User: The target is the response regulator PleD from Paeniclostridium sordellii, possibly just one domain of it: MTNLYNRKYLDYYMKKNKKHIVNNNISVILTDIDYFKNYNDSYGHIKGDKVIKEVANSIIENIKNYGIAIRYGGEEIVIVLPNTNIDEAKIIANKIQSSISEKNIEHKHSNVSDKLTISMGVYSKVYLYNDNIYSIIDNADKALYKAKSNGKNRYEIH

My starting design is a 93-residue minibinder: SEAEVSDLEFRIKLSELRMKRYKAEIVQYQARIDQLQRDGGLSPEERRRLIAQARSDKAFAKSMLAADQVENKQLQPRYRVAKAEAARERAQQ

This is the structural model for those sequences.
Amino acid sequence: MTNLYNRKYLDYYMKKNKKHIVNNNISVILTDIDYFKNYNDSYGHIKGDKVIKEVANSIIENIKNYGIAIRYGGEEIVIVLPNTNIDEAKIIANKIQSSISEKNIEHKHSNVSDKLTISMGVYSKVYLYNDNIYSIIDNADKALYKAKSNGKNRYEIH
Amino acid sequence: SEAEVSDLEFRIKLSELRMKRYKAEIVQYQARIDQLQRDGGLSPEERRRLIAQARSDKAFAKSMLAADQVENKQLQPRYRVAKAEAARERAQQ
């Protein structure tokens, strides 16, 4: 099990911090591990779970107190960054990308690299009173889809 | 040590971007307050509410700027030490 929060905590976090989120920049980064099904098929689910933990820990280390990381799906992690504009989010996304690359986790059955990589989608906006964090995550998902379509092992912005 | 240099560079770069942004936001919130004070199309109640919101937003940005300034000031000497250590380690190889 990762040290990541779940979707219920995301709802609590947004409500708890609403006063300081509304009318300020918010960024979301949605991440996905490239060829993760192939990883599990090749190395087994125990090693797959360890990889998810390593990716999660790297994300937590690099976002520090700027936000939270949510396990959003099996291998999808959502990073929510209040008070963070697109330029700042790009710096954080770059740091996460390089930090995971530096782990040199073997992935012989990836079509992108012989190492484990991730793809990320970034979306930023000023959070309005009636905005919905899940709609913002949906826009980050469009960027993630683009990152995968453009060759994986990258981030894209929507 | 190289990993520490990379982490400190990241944190310094991020804090400097955030300081620059909060400084700009403080100016923008003040301009918003000034505009609202001169807006003859608002009821006094609406004007008062909107000015209170903009003042609250400005105060928050000021607080965040101060926090980023403190962090940046603390990071700079750590970065200099980490760079010197990494350079010494490289020279000993």
């Amino acid at each position: 099990m990762t040290n990541l929060y779940n979707r219920k905590y995301l709802d609590y976090y947004m409500k708890k911090n609403k006063k300081h989120i509304v009318n300020n920049n918010i960024s979301v980064i949605l991440t996905d591990i490239d060829y993760f099904k192939n990883y599990n098929d090749s190395y087994g689910h125990i090693k797959g779970d360890k990889v998810i933990k390593e990716v999660a820990n790297s994300i937590i280390e690099n976002i520090k107190n700027y936000g939270i990381a949510i396990r959003y799906g099996g291998e999808e992690i959502v990073i929510v960054l209040p008070n963070t504009n697109i330029d700042e989010a790009k710096i954080i996304a770059n740091k996460i990308q390089s930090s995971i690359s530096e782990k040199n986790i073997e992935h012989k059955h990836s079509n992108v690299s012989d190492k484990l990589t991730i793809s990320m989608g970034v979306y930023s906006k000023v959070y309005l009173y009636n905005d919905n964090i899940y709609s913002i995550i949906d826009n980050a998902d469009k960027a993630l889809y683009k990152a995968k379509s453009n060759g994986k092992n990258r981030y894209e912005i929507h | 040590s190289e990993a520490e240099v990379s982490d400190l560079e990241f944190r310094i770069k991020l804090s400097e971007l955030r300081m620059k942004r909060y400084k700009a936001e403080i100016v923008q919130y003040q301009a918003r307050i000034d505009q609202l004070q001169r807006d003859g199309g608002l009821s006094p109640e609406e004007r008062r509410r909107l000015i209170a919101q903009a003042r609250s937003d400005k105060a928050f940005a000021k607080s965040m700027l101060a926090a980023d300034q403190v962090e940046n000031k603390q990071l700079q000497p750590r970065y200099r030490v980490a760079k010197a250590e990494a350079a010494r380690e490289r020279a000993q190889q």

Where does it sit?

Reply: All structures and binding effects here are computed predictions, not measurements. The binder's first helix lays Phe10, Lys13, Leu14 and Leu17 over a patch formed by target Tyr66, Ile91 and Ile92. Binder Arg18 and Arg21 form salt bridges with target Glu88 and hydrogen bonds to the backbone of target Asn83, while binder Asp7 pairs with target Lys64. From the second helix, Phe60 rests against target His20 and Asn83.

User: Tighter or looser binding after Lys13Glu + Tyr22Phe + Ser56Asp?

Reply: Neither, really, by prediction. Binder residue 13 touches target Ile91 with either charge, residue 22 still only grazes target Asn83, and residue 56 finds no lasting partner. Binder Arg18 loses its salt bridge to target Glu88 without evident net cost. The starting design remains the running best.

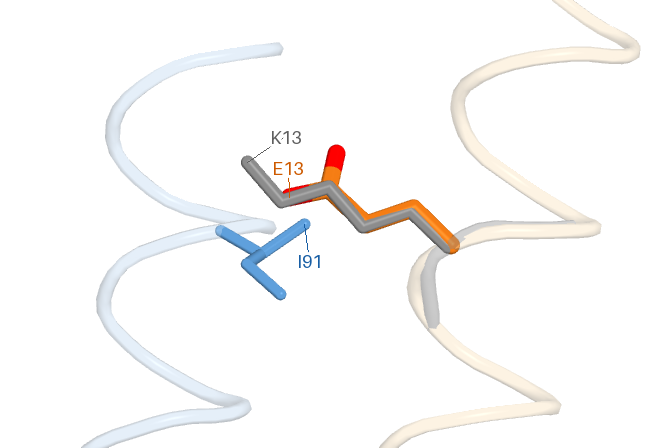
Lys13Glu beside target Ile91, with the old side chain gray, the new one orange and target residues blue. The close-ups each come from a single predicted structure, whose polar contacts are dashed; a bond that most other predictions lack is treated as absent in the text.

User: Imagine a version that differs from the running best only by Leu75Ala. How would its affinity compare?

Reply: Higher predicted affinity. Position 75, in the binder's second helix, has no stable target contact before or after. Elsewhere, binder Leu17 gains contact with target Asp87, and the bridge from binder Asp7 to target Lys64 disappears. The effect is presumably indirect, and the contacts don't settle its cause. This becomes the running best.

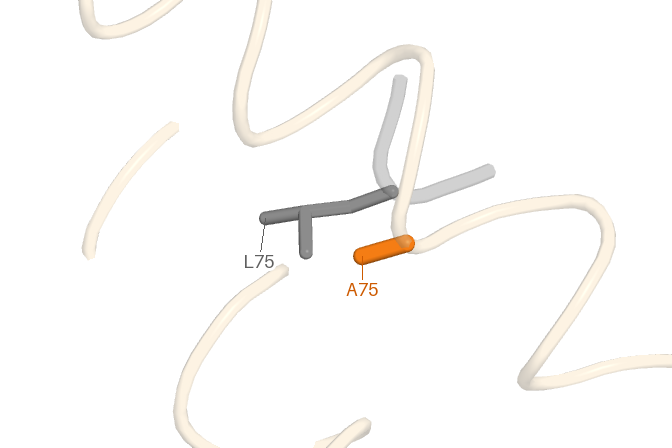
Leu75Ala, with no target residue near enough to draw.

User: I'm deciding whether to order Arg18Tyr + Arg21His + Ala61His. Does it bind better or worse?

Reply: Much worse; predicted binding drops sharply. Both binder arginines reached target Glu88 and Asn83, but none of the new residues holds a contact. The binder shifts, separating its Phe10, Leu14 and Leu17 from target Ile92, Glu88 and Asp87, respectively. Removing both positive charges beside Glu88 may unseat the helix.

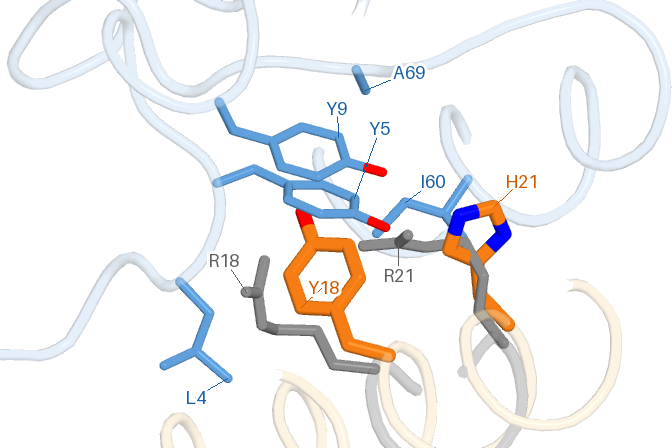
Arg18Tyr and Arg21His in superposed models, with target Leu4, Tyr5, Tyr9, Ile60 and Ala69.

User: Would ordering Leu17Ala + Arg18Tyr + Arg21His give me a better binder than I have now?

Reply: No, a far worse one, according to the prediction. Binder Ala17 lacks leucine's contacts with target Asp87 and Ile91, and His21 has no partner. The binder again moves, with its Tyr18 landing on target Tyr5, outside the original site. The replaced arginine pair is a shared suspect, though the smaller residue 17 could contribute.

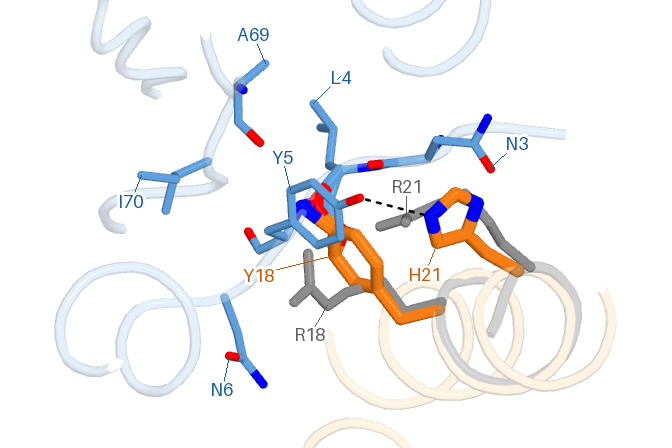
Arg18Tyr and Arg21His in superposed models, with target Asn3, Leu4, Tyr5, Asn6, Ala69 and Ile70.

User: Is Ser6Ala + Arg18Tyr + Asp57Gln a weaker or stronger partner?

Reply: Weaker, the models suggest. Binder Tyr18 stays against target Tyr66 and Glu88 and hydrogen-bonds to target Thr84, but gives up arginine's salt bridge and its bond to target Asn83. Binder residue 6 remains peripheral and residue 57 unengaged. A new hydrogen bond from binder Asp68 to target Tyr66 evidently doesn't compensate. Position 18 is the likeliest cause, though it isn't isolated here.

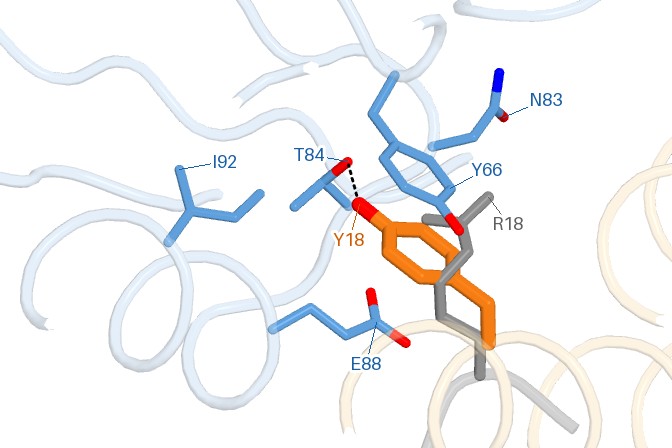
Arg18Tyr among target Tyr66, Asn83, Thr84, Glu88 and Ile92.

User: Would you expect Asp7Asn + Leu14Phe + Leu17Phe + Glu25His to help it engage the target?

Reply: No, it should hinder engagement badly, and no reliable bound arrangement emerges. In the running best, binder Asp7 and Glu25 make little or no contact, whereas Leu14 fits against target Tyr66, Glu88 and Ile92, and Leu17 against target Asp87 and Ile91. Two rigid rings may be too bulky for those spaces.

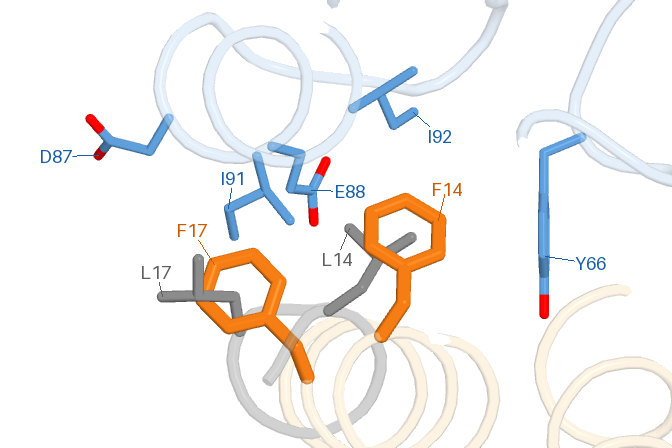
Leu14Phe and Leu17Phe with target Tyr66, Asp87, Glu88, Ile91 and Ile92.

User: Tighter or looser after Arg21His alone?

Reply: Much looser, as modelled. Binder His21 touches and hydrogen-bonds to target Glu88, but arginine's salt bridge goes, along with its reach to target Asn83 and Asn85. A shorter, mostly neutral side chain seems a poor substitute in this setting. The running best still carries only Leu75Ala.

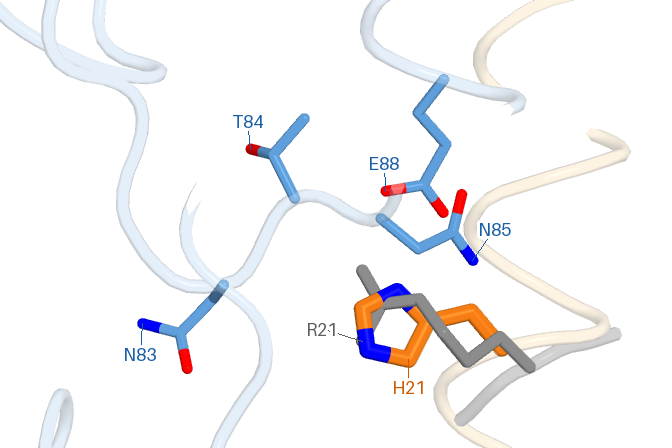
Arg21His near target Asn83, Thr84, Asn85 and Glu88.

User: Suppose the running best gets Ser15Thr + Arg21His + Tyr22Phe + Ser56Asp. How does affinity compare?

Reply: It is predicted to be higher. Binder His21 makes the same trade as before, but Asp56 turns a hydrogen bond with target Lys19 into a salt bridge, Phe22 settles against target Asn83, and Thr15 brushes target Tyr66. Binder Arg11 gains hydrogen bonds to the backbone of target Glu61 and Asn62, and binder Glu71 pairs with target Lys64, although Arg18 loses its polar links to target Asn83 and Glu88.

Since Arg21His hurt alone, and Tyr22Phe and Ser56Asp were part of a neutral variant, the gain seems to depend on the combination. All four swaps enter the running best.

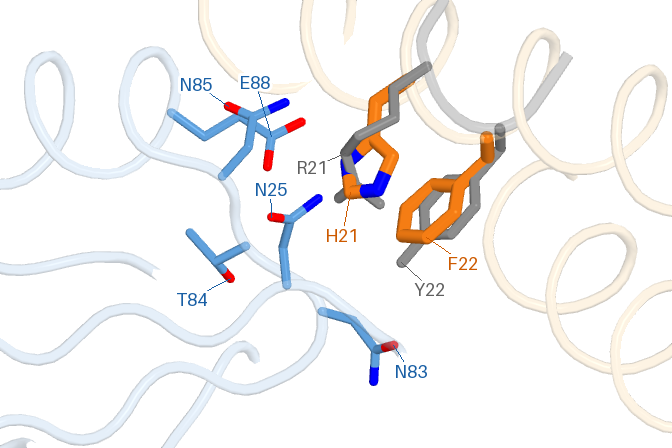
Arg21His and Tyr22Phe with target Asn25, Asn83, Thr84, Asn85 and Glu88.

User: If I order Phe10Leu + Lys13Arg + Asp56Leu + Phe60Gly, does it bind better or worse?

Reply: Far worse in the prediction, which cannot place the binder with confidence. The swaps shrink binder Phe10, which covered target Ile91, Ile92 and Lys95, remove the charge facing target Lys19, and strip the ring from beside target His20. Binder Lys13 was marginal. Support probably weakens on both helices, but the blame can't be divided.

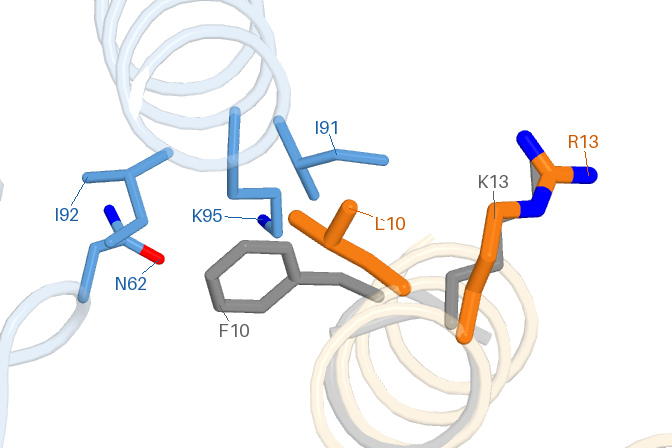
Phe10Leu and Lys13Arg in superposed models, with target Asn62, Ile91, Ile92 and Lys95.

User: Would Ser6Asp + Arg18His + Phe22Leu + Tyr29Ser give me a better binder?

Reply: No, a much worse one is predicted, with no trustworthy docking. Binder Arg18 lay along target Tyr66 and Glu88, Phe22 met target Asn83, and Tyr29 hydrogen-bonded to target Asn24. Their shorter replacements may fall short of those partners. Binder Ser6 only skimmed target Lys95 and Glu102.

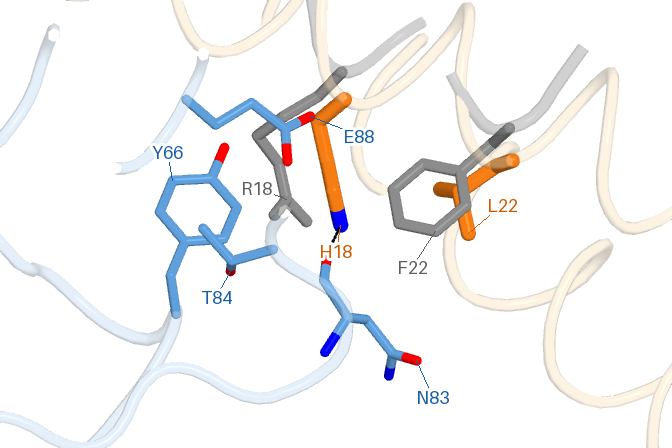
Arg18His and Phe22Leu with target Tyr66, Asn83, Thr84 and Glu88.

User: Is Arg11Phe + Phe22Tyr + Asp56Asn + Phe60Trp a weaker or stronger partner?

Reply: Much weaker, it appears from the models. Binder Phe11 still touches target Lys64 and removes a meeting of like charges, but cannot make arginine's bonds to the backbone of target Glu61 and Asn62. Binder Asn56 lets go of target Lys19, Tyr22 loosens from target Asn83, and Glu71 loses target Lys64 and Tyr66. These losses seem to outweigh new links from binder Trp60 to target His20 and Asn83, and from binder Asp7 to target Lys95.

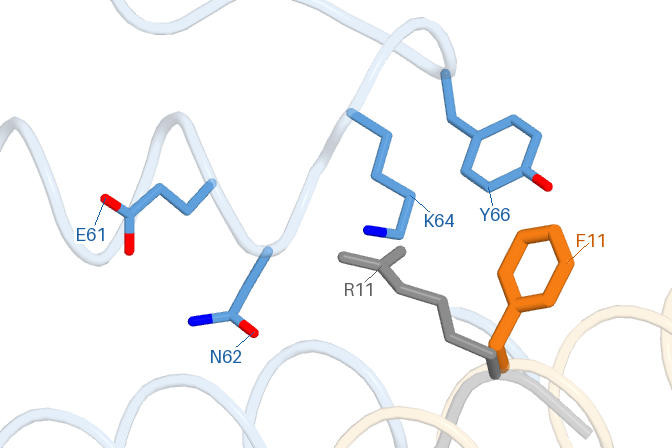
Arg11Phe near target Glu61, Asn62, Lys64 and Tyr66.

User: Would you expect Arg18Tyr by itself to help?

Reply: No, it should strongly hinder engagement. Binder Tyr18 keeps contact with target Tyr66 and Glu88 and adds a hydrogen bond to target Thr84, yet the binder is displaced. Its Phe10 leaves target Ile92, and Arg11 loses its backbone bonds. Arg18 had no salt bridge left to lose in this running best, so its flexible shape may matter as well as its charge.

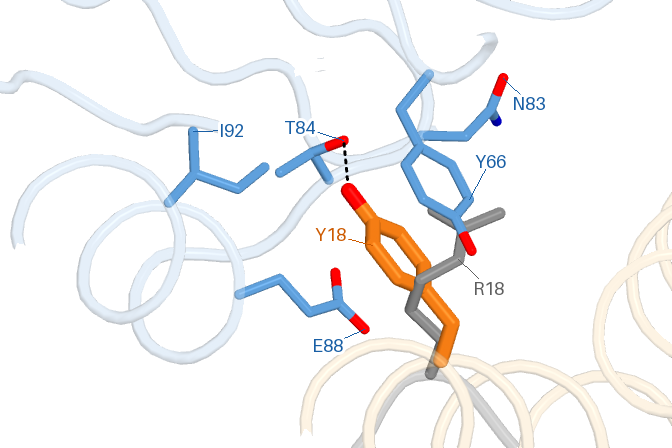
Arg18Tyr with target Tyr66, Asn83, Thr84, Glu88 and Ile92.

User: Tighter or looser after Leu17Gly?

Reply: Far looser, by prediction, with no dependable binding position. Binder Leu17 fills the space against target Asp87, Glu88 and Ile91. Glycine offers no side chain and also tends to destabilize helices, so both packing and helix shape could suffer.

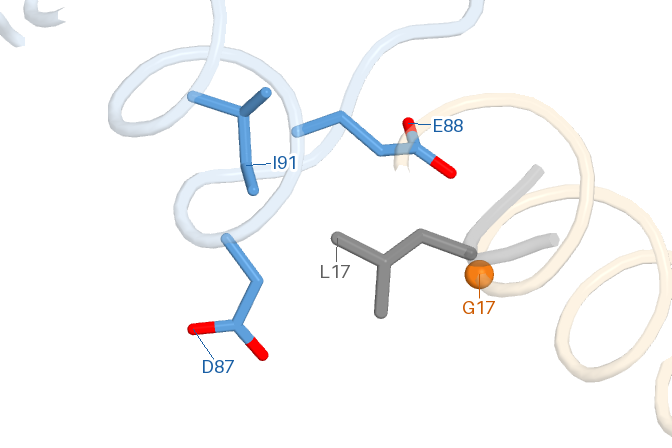
Leu17Gly in superposed models, with target Asp87, Glu88 and Ile91.

User: Picture the running best with Phe10Glu + Leu17Lys + His21Thr. How would its affinity compare?

Reply: Much lower predicted affinity, and the placement is uncertain. Binder Phe10 and Leu17 both covered target Ile91, while His21 bonded to target Glu88. Target Lys95 and Asp87 might look like partners for the new charges, but burying charge against isoleucines is probably costly, and threonine may not reach Glu88.

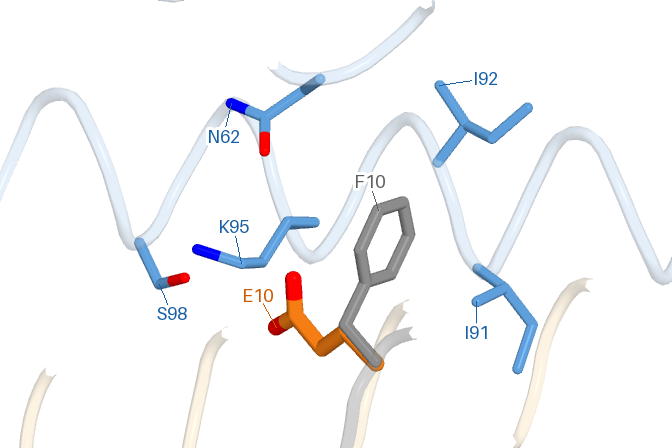
Phe10Glu in superposed models, with target Asn62, Ile91, Ile92, Lys95 and Ser98.

User: I'm weighing Asp57Gln + Ala61His + Ala67Glu. Better or worse binding?

Reply: Better; predicted binding improves. None of these second-helix positions had a lasting contact. Now binder Gln57 lies against target His20 and hydrogen-bonds to target Asn24 and the backbone of target Lys19. Binder His61 lightly touches target Asn24 and Asn83, and Glu67 brushes target Asn65. Binder Asp56 also gains a bond to target His20, Met64 meets target Asn83, and His21 meets target Thr84.

Glutamine's longer, neutral side chain plausibly helps, but it isn't tested alone and made no contact in an earlier variant. All three swaps are kept.

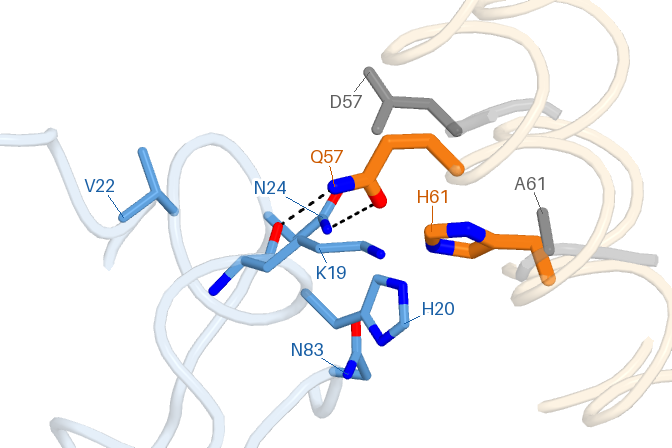
Asp57Gln and Ala61His with target Lys19, His20, Val22, Asn24 and Asn83.

User: Which design comes out best overall?

Reply: That last variant, which has a confidently modelled interface and is predicted to bind far better than the start. It carries Ser15Thr + Arg21His + Tyr22Phe + Ser56Asp + Asp57Gln + Ala61His + Ala67Glu + Leu75Ala.

Its sequence is: SEAEVSDLEFRIKLTELRMKHFKAEIVQYQARIDQLQRDGGLSPEERRRLIAQARDQKAFHKSMLAEDQVENKQAQPRYRVAKAEAARERAQQ

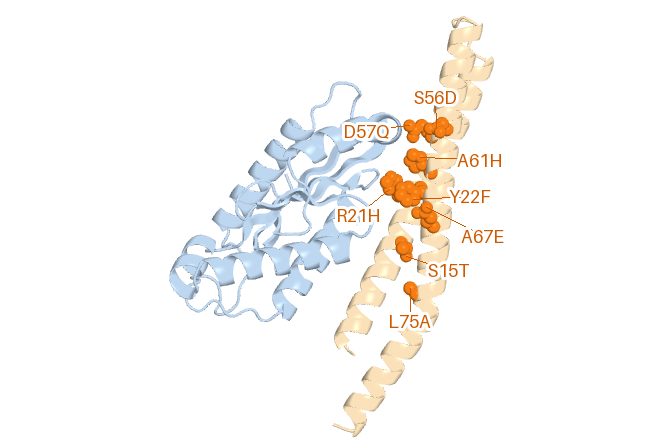
The final complex, with the target pale blue, the binder pale orange and the changed side chains as orange spheres.

User: So what does this target want from a binder?

Reply: The predictions favor a hydrophobic stripe, binder Phe10, Leu14 and Leu17, over target Ile91 and Ile92, with flexible Arg18 along target Tyr66 and Glu88. Binder position 21 suits a hydrogen-bond donor to Glu88: arginine originally, or histidine only alongside other swaps.

Around that core, they favor binder Asp56, Gln57 and Phe60 at target Lys19 and His20, Tyr29 at target Asn24, and Arg11 and Glu71 near target Lys64, though none is tested singly.

The clearest things to avoid are glycine at binder position 17 and tyrosine at 18. Combined variants also argue against shrinking, enlarging or charging the hydrophobic stripe, and against replacing the charges at positions 11 and 56.